Mutating an antibody Fv against a YchJ-like domain

The target is a YchJ-like middle NTF2-like domain-containing protein from Chloroflexota: MKLCPCHSGEPYQTCCQPYHNGQPPPTPEALMRSRYAAYALGKVGYVLKTEHPDSPRLKTDVAAFRKDLKWFCEHTEFVGLHILKQATTSLEQATVTFHAVLIQDGRDASFTERSLFEKVNGRWLYVKPVTGRAWGA

The starting antibody Fv is: VH: EVKLEESGAELVRPGASVTLSCAASGYSFTRYYIHWVKQPPVGGLEWIGTLHPGSGDTAYNQNFKGRATLTADKSSSTAYMELRSLTSEDSAVYYCTRAPLNPMSASGYNYIDYWGQGTSVTVSS VL: DIQMTQSPSSLSASLGGKVTITCQSSQDVFKKLGWYQHKPGKGPRLLIHYASFLEPDIPSRFSGSGSGRDYSFSISNLEPEDTATYYCLQYFNTPWTFGAGTKLELK

Computed backbone of the complex, before any changes:
Amino acid sequence: MKLCPCHSGEPYQTCCQPYHNGQPPPTPEALMRSRYAAYALGKVGYVLKTEHPDSPRLKTDVAAFRKDLKWFCEHTEFVGLHILKQATTSLEQATVTFHAVLIQDGRDASFTERSLFEKVNGRWLYVKPVTGRAWGA
Amino acid sequence: EVKLEESGAELVRPGASVTLSCAASGYSFTRYYIHWVKQPPVGGLEWIGTLHPGSGDTAYNQNFKGRATLTADKSSSTAYMELRSLTSEDSAVYYCTRAPLNPMSASGYNYIDYWGQGTSVTVSS
Amino acid sequence: DIQMTQSPSSLSASLGGKVTITCQSSQDVFKKLGWYQHKPGKGPRLLIHYASFLEPDIPSRFSGSGSGRDYSFSISNLEPEDTATYYCLQYFNTPWTFGAGTKLELK
Repeated sequence: MKLCPCHSGEPYQTCCQPYHNGQPPPTPEALMRSRYAAYALGKVGYVLKTEHPDSPRLKTDVAAFRKDLKWFCEHTEFVGLHILKQATTSLEQATVTFHAVLIQDGRDASFTERSLFEKVNGRWLYVKPVTGRAWGA
Repeated sequence: EVKLEESGAELVRPGASVTLSCAASGYSFTRYYIHWVKQPPVGGLEWIGTLHPGSGDTAYNQNFKGRATLTADKSSSTAYMELRSLTSEDSAVYYCTRAPLNPMSASGYNYIDYWGQGTSVTVSS
Repeated sequence: DIQMTQSPSSLSASLGGKVTITCQSSQDVFKKLGWYQHKPGKGPRLLIHYASFLEPDIPSRFSGSGSGRDYSFSISNLEPEDTATYYCLQYFNTPWTFGAGTKLELK
């Protein structure tokens, strides 16, 4: 593998591969990049493992969510990733704003999100977009 | 060709309930959210709620919470909205819509890319 | 809730001309804003998503721009088929909210 699919400009083996192999990402940005790379490589298990366990998608029907992830990975080209802003709101909470450049079945599927991350038992996990809505809403 | 075929016009009495259907075809039903939108005779469009047809997860506009229930039948690729305790203010055209699934976002906030033709509901005494 | 202020409420314009419609949100919607065309008897049609990305099969005379709280939508080289009501929709935060609409008529 030449360059990391997270578009960091680093080789995969020195960027996201250690995280995919079990090393905890040290920062919310590293986690975010490792999840993006996991999507690009079809590593659905890593995406599931790094989502906050209280996520409704994990609690309602994980089998359905896994199917959605597999389909998404198979039908999406992961063309680019731009980190626009980061903020640490506490020792265990942070946000990362990013723009994902995606092509899905020939259509532009790019989007921007300000994502909330929480540290749980020493590991950063993806929670949800920062939108002002509570979980389960 | 993508199609969202909504059920026919409804005439109902105040206090009753109505269930509207939206039959989807031409695409993979569980890979798009279903949103319902209200257009009253006077006034603008109002978002009612969203349904993930694969998982059954829902979210509702507070104005409809407790009165609207969104469901789907995956085997027939059909989405449903039940609206209860109808009043004359519920007289409107109701649209079934879809939006692309984005598993990278836990909320799935995405634009509506296709709309059904609408179902007219008239609530009269 | 995010309020969407769309203006003008109606427009009258000549064939071949250009019109511009605006939407202002009560808070930043981070370009999660779509523009829709609605003709009587049909469901609305998506023209533009993410503030500026033109949908396939939509003519290039339709355009959108903006960021933050301020968004614009324009139609150039107006044709008779452009007679419709146009809406903006913010899809950044629930409840999703629409502009009040702009009714466009051609003379």

Residues are numbered sequentially along each chain. All structures and binding outcomes here are computed predictions, not measurements.

The site spans helices, strands and loops. Heavy-chain P103 and M104, in CDR-H3, lie among target Y36, Y39, L69, F72 and F111. The light chain meets the target stretch from R107 to R114 and reaches T131 and R133. This Fv is the first working design.

In silico, heavy-chain P103L should leave affinity about the same. Leucine keeps proline's backbone hydrogen bonds to target Y39 and R57 and its contacts with D68, L69 and F72. Neighbouring heavy-chain M104 gains target F78 and L102 but loses a backbone hydrogen bond to Y126, changes that may cancel. Proline stays.

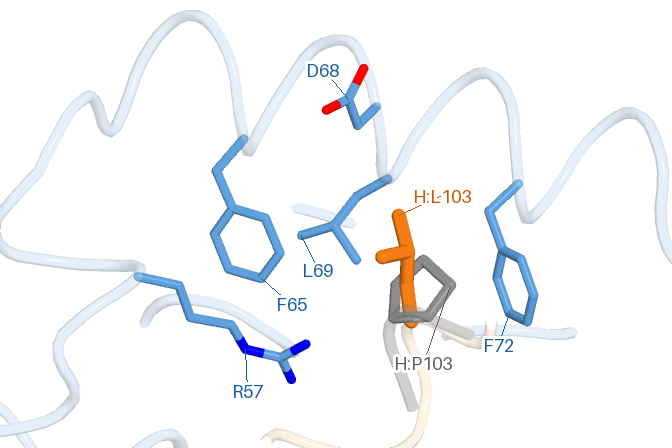
Heavy-chain P103L, with the old side chain gray, the new one orange, and target R57, F65, D68, L69 and F72 blue. Throughout, dashed lines are the polar contacts of just the one model drawn; the description keeps to bonds found in a majority of the models.

The predicted effect of heavy-chain R31A and H52F with light-chain T94S is negative. A31 still touches target W71, but F52 cannot make histidine's hydrogen bond to target D68, and S94 drops the one to target R133. These lost polar links are a plausible cost, and the variant is set aside.

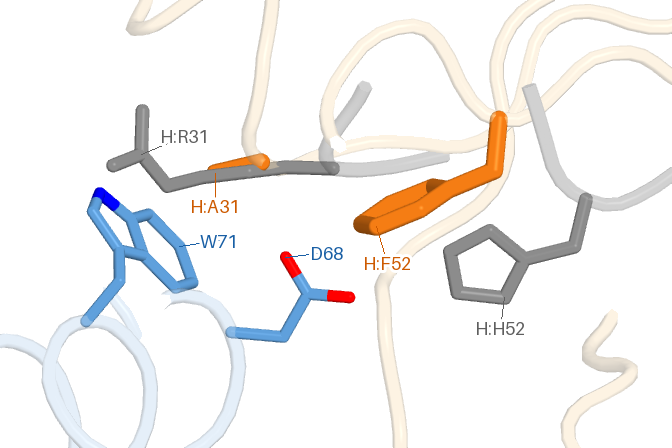
Heavy-chain R31A and H52F beside target D68 and W71.

Relative to the working design, light-chain N93D strengthens the modelled association. In CDR-L3, asparagine hydrogen-bonds to the backbone of target T131, whereas aspartate forms a salt bridge with R133. The charge pairing apparently outweighs both that bond and the lost bond from heavy-chain M104 to target Y126. N93D joins the working design.

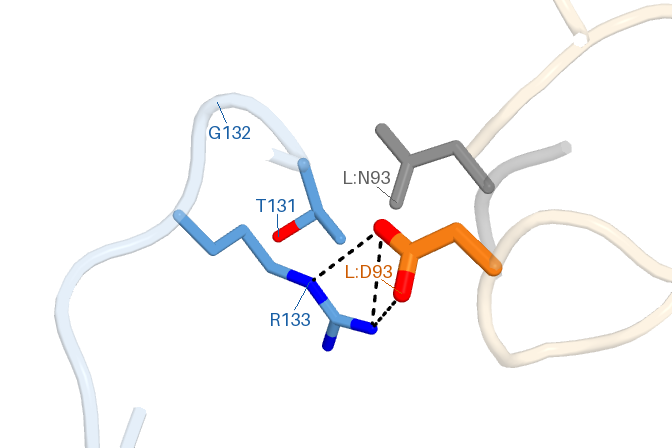
Light-chain N93D with target T131, G132 and R133.

The variant with heavy-chain D57W and light-chain Y50W is predicted to bind less strongly. D57 hydrogen-bonds to target T60, which tryptophan only grazes. In CDR-L2, W50 lies against target H99, F111 and T112 but lacks tyrosine's hydrogen bonds to T112. Bulk seems a poor exchange for these polar contacts, and neither mutation is kept.

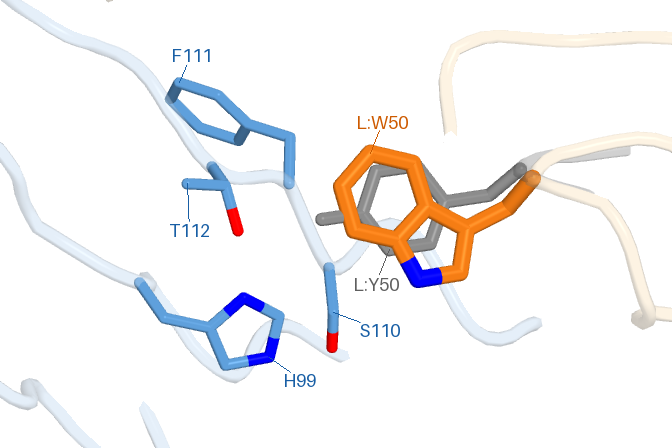
Light-chain Y50W with target H99, S110, F111 and T112.

After light-chain F53N and E55Y, the binder is expected to bind more loosely. N53 replaces ring contacts with target D108 and S110 by a hydrogen bond to D108. Y55 gives up glutamate's salt bridge to target R107, and the bridge from heavy-chain D113 disappears too. Leaving that arginine without its acidic partners may be costly. The working design is unchanged.

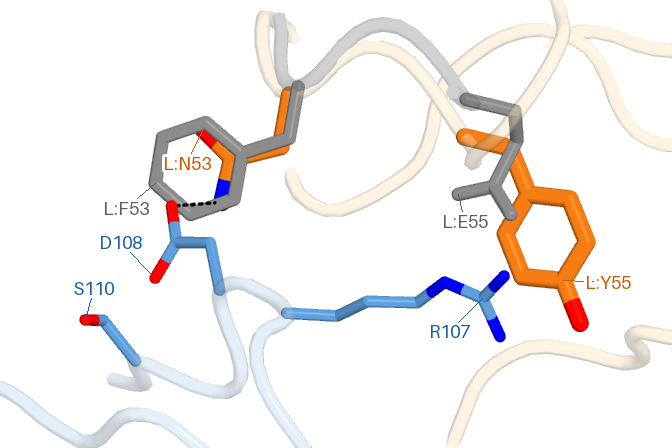
Light-chain F53N and E55Y near target R107, D108 and S110.

In silico, heavy-chain P103K with S105W should lower affinity. K103 makes no stable contact, while W105 rests against target Y39 and F111 instead of hydrogen-bonding to R57 and E113. The Fv also docks differently, suggesting that this snug region cannot accommodate the charge, the bulk or both. The pair is discarded.

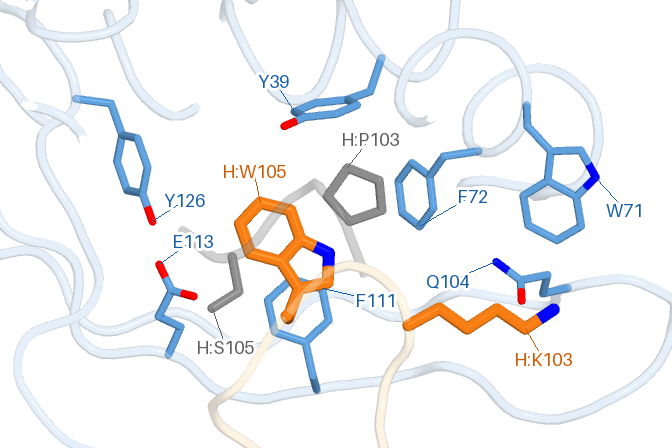
Heavy-chain P103K and S105W with target Y39, F72, F111, E113 and Y126.

The computed effect of light-chain Q27Y and Y50V is unfavorable. Y27 gains contact with target R133, but the short valine loses tyrosine's hold on target F111 and T112. Nearby light-chain H49 and F53 also let go of target D108, so a loosened CDR-L2 region may be responsible. Neither mutation carries forward.

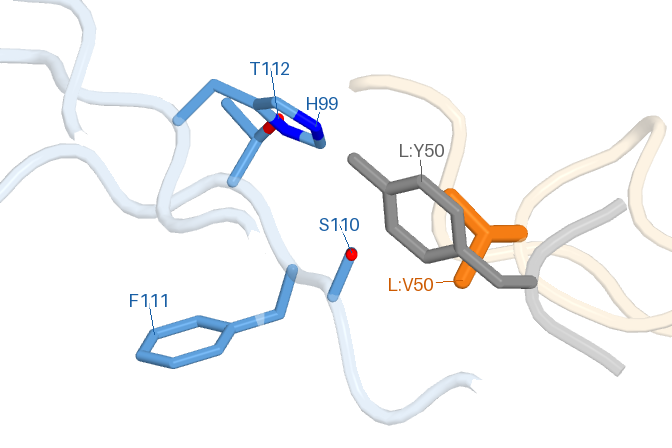
Light-chain Y50V with target H99, S110, F111 and T112.

Relative to the working design, heavy-chain D113Y with light-chain Y50H greatly weakens the predicted association. Y113 still touches and hydrogen-bonds to target R107, but the salt bridge is gone. H50 contacts target H99 in place of F111 and T112. The pair does not reveal which change matters more, and it is dropped.

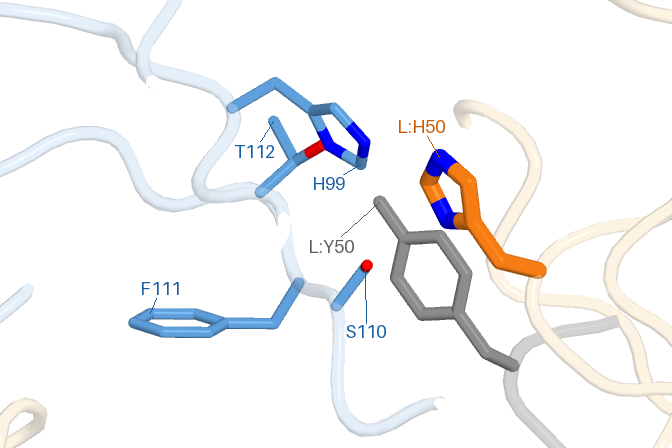
Light-chain Y50H with target H99, S110, F111 and T112.

The heavy-chain G54R variant is predicted to bind less strongly. Glycine, in CDR-H2, hardly reaches the target, whereas arginine lies along K67 and forms a salt bridge with D68. However, heavy-chain D57, L101 and N102 lose their contacts with target T60, D68 and F111, respectively. The long side chain may gain its bridge by displacing other parts of the interface. Glycine stays.

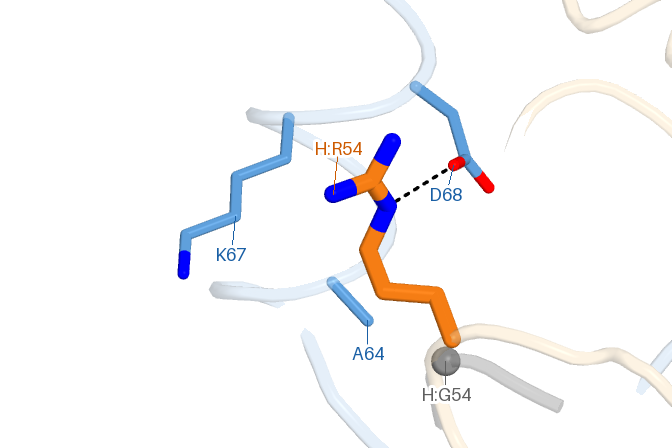
Heavy-chain G54R near target A64, K67 and D68.

After heavy-chain M104F and A106S with light-chain D93I, the binder is expected to bind much more loosely. F104 adds target M32 and F98 to methionine's aromatic partners. S106 keeps the backbone bond to target Y126 and adds one to V127, but leaves K128. I93 forfeits the salt bridge to target R133. That loss may contribute, as may fitting a rigid ring where a flexible methionine sits. All three are discarded.

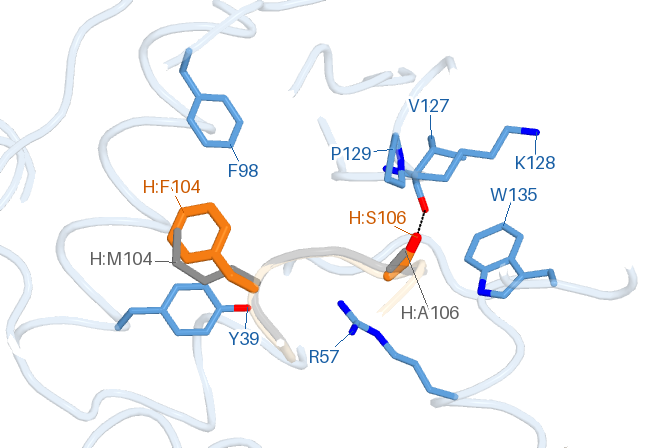
Heavy-chain M104F and A106S with target Y39, F98, V127, K128 and W135.

In silico, heavy-chain P100R with light-chain F30I should raise affinity. Proline only brushes target Q104, whereas arginine hydrogen-bonds to its side chain and backbone and lies against R107, despite their like charges. In CDR-L1, I30 settles against target T112, which phenylalanine scarcely touches in the working design. Either improved fit could explain the gain, and both mutations are adopted.

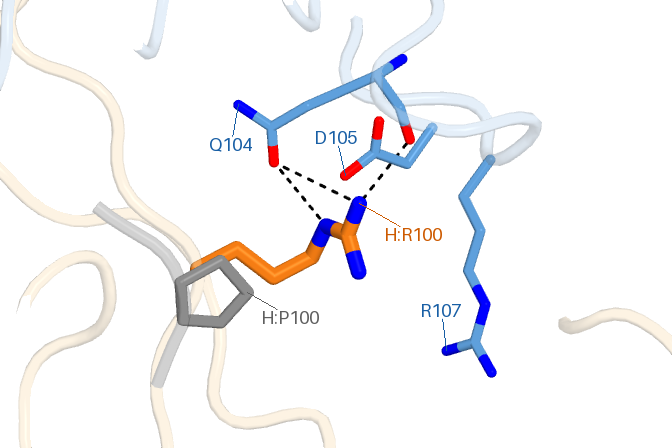
Heavy-chain P100R with target Q104, D105 and R107.

The predicted effect of heavy-chain P103L with light-chain K32Q and W96F is positive. L103 keeps the backbone bonds and adds target F65 and D68 to L69 and F72, while heavy-chain M104 again reaches target F78 and L102. Q32 makes a hydrogen bond to the backbone of target T112 that lysine lacks here. Neither residue at light-chain 96 holds a steady target contact. Since P103L alone is neutral in the starting Fv, the gain may depend on its companions or the altered background. All three join the working design.

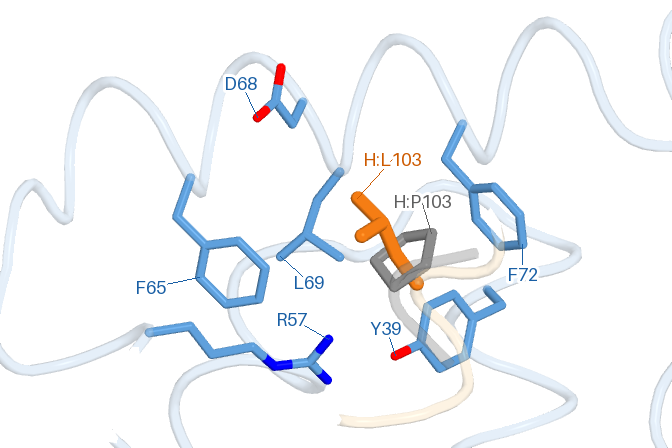
Heavy-chain P103L with target Y39, R57, F65, D68, L69 and F72.

Relative to the working design, light-chain Y50H, F53S and F92S leave the modelled association about the same. H50 retains contact with target H99 and F111 and a hydrogen bond to T112. S53 largely withdraws from target D108, while S92 swaps ring contact with target T131 for a backbone hydrogen bond. Histidine can thus serve at position 50, at least in this combination. The variant is not adopted.

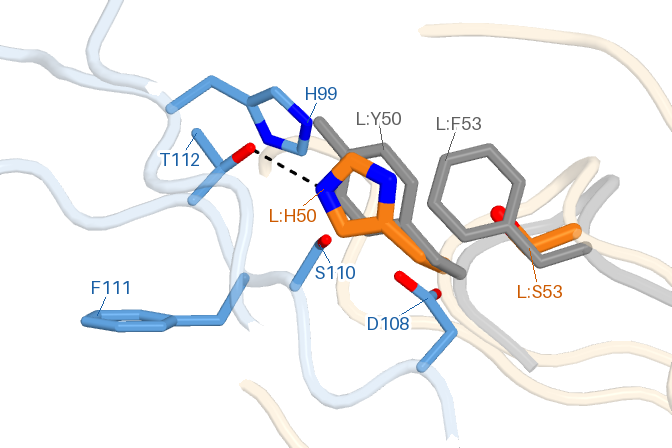
Light-chain Y50H and F53S with target H99, D108, F111 and T112.

The variant with light-chain F92R and D93S is predicted to bind far less strongly. Both positions touch target T131 before and after, and D93 no longer bridges to R133 in the working design, so the contacts do not explain the drop. The added positive charge may be unwelcome near target R133. Both mutations are discarded.

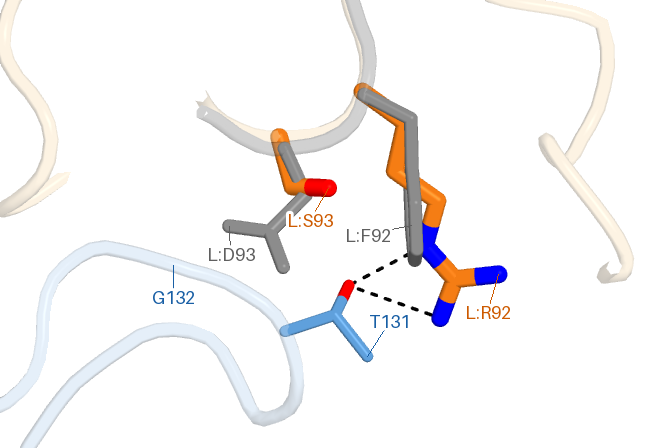
Light-chain F92R and D93S beside target T131 and G132.

After light-chain Y50R, the binder is expected to bind much more loosely. Arginine touches target H99 and S110 and forms a salt bridge with D108, but abandons F111 and tyrosine's hydrogen bonds to H99 and T112. The new charge pair appears a poor substitute for a polar ring seated on this strand. Tyrosine stays.

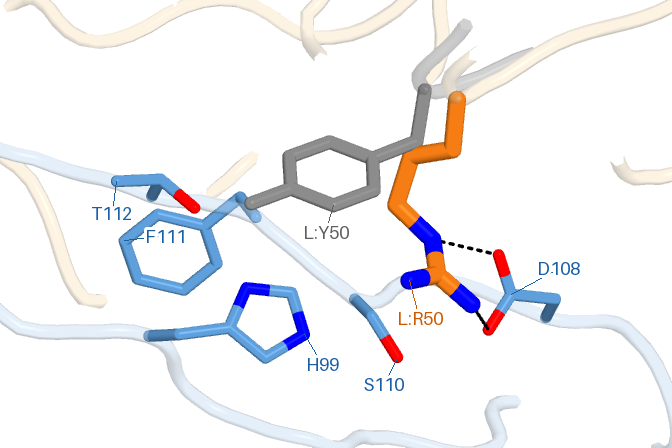
Light-chain Y50R with target H99, D108, S110, F111 and T112.

The best design carries heavy-chain P100R and P103L and light-chain F30I, K32Q, N93D and W96F. It is predicted to bind far better than the starting Fv, with a confidently modelled interface.

Its sequence is: VH: EVKLEESGAELVRPGASVTLSCAASGYSFTRYYIHWVKQPPVGGLEWIGTLHPGSGDTAYNQNFKGRATLTADKSSSTAYMELRSLTSEDSAVYYCTRARLNLMSASGYNYIDYWGQGTSVTVSS VL: DIQMTQSPSSLSASLGGKVTITCQSSQDVIKQLGWYQHKPGKGPRLLIHYASFLEPDIPSRFSGSGSGRDYSFSISNLEPEDTATYYCLQYFDTPFTFGAGTKLELK

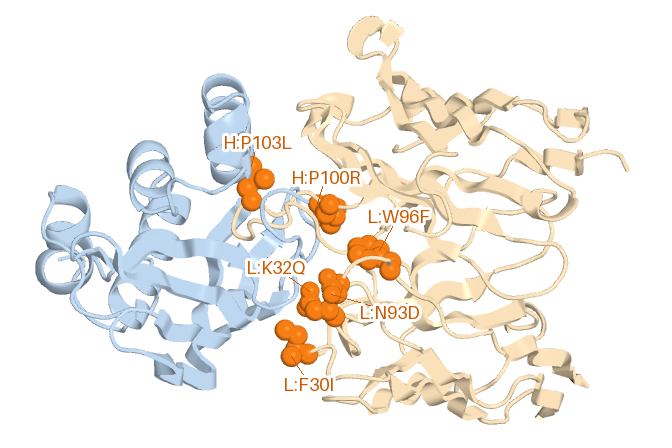
The final complex, with the target pale blue, the binder pale orange and the mutated side chains as orange spheres.

The predictions favor a nonpolar CDR-H3 tip, with leucine or proline at heavy-chain 103 and methionine at 104 among target Y36, Y39, F72 and F111. Small heavy-chain S105 and A106 hydrogen-bond to target R57, E113 and Y126, and heavy-chain R100 reaches target Q104. On the light chain, they favor a hydrogen-bonding ring at 50, tyrosine or possibly histidine, with I30 and Q32 also meeting target T112. Aspartate is favored at light-chain 93, although heavy-chain D57 is the partner of target R133 in the final model.

They disfavor arginine at light-chain 50 or heavy-chain 54, even with a new salt bridge. Less certainly, because the mutations come in groups, they argue against charge or large rings at the CDR-H3 tip, a more positive CDR-L3, and removing the acids at light-chain 55 and heavy-chain 113 near target R107.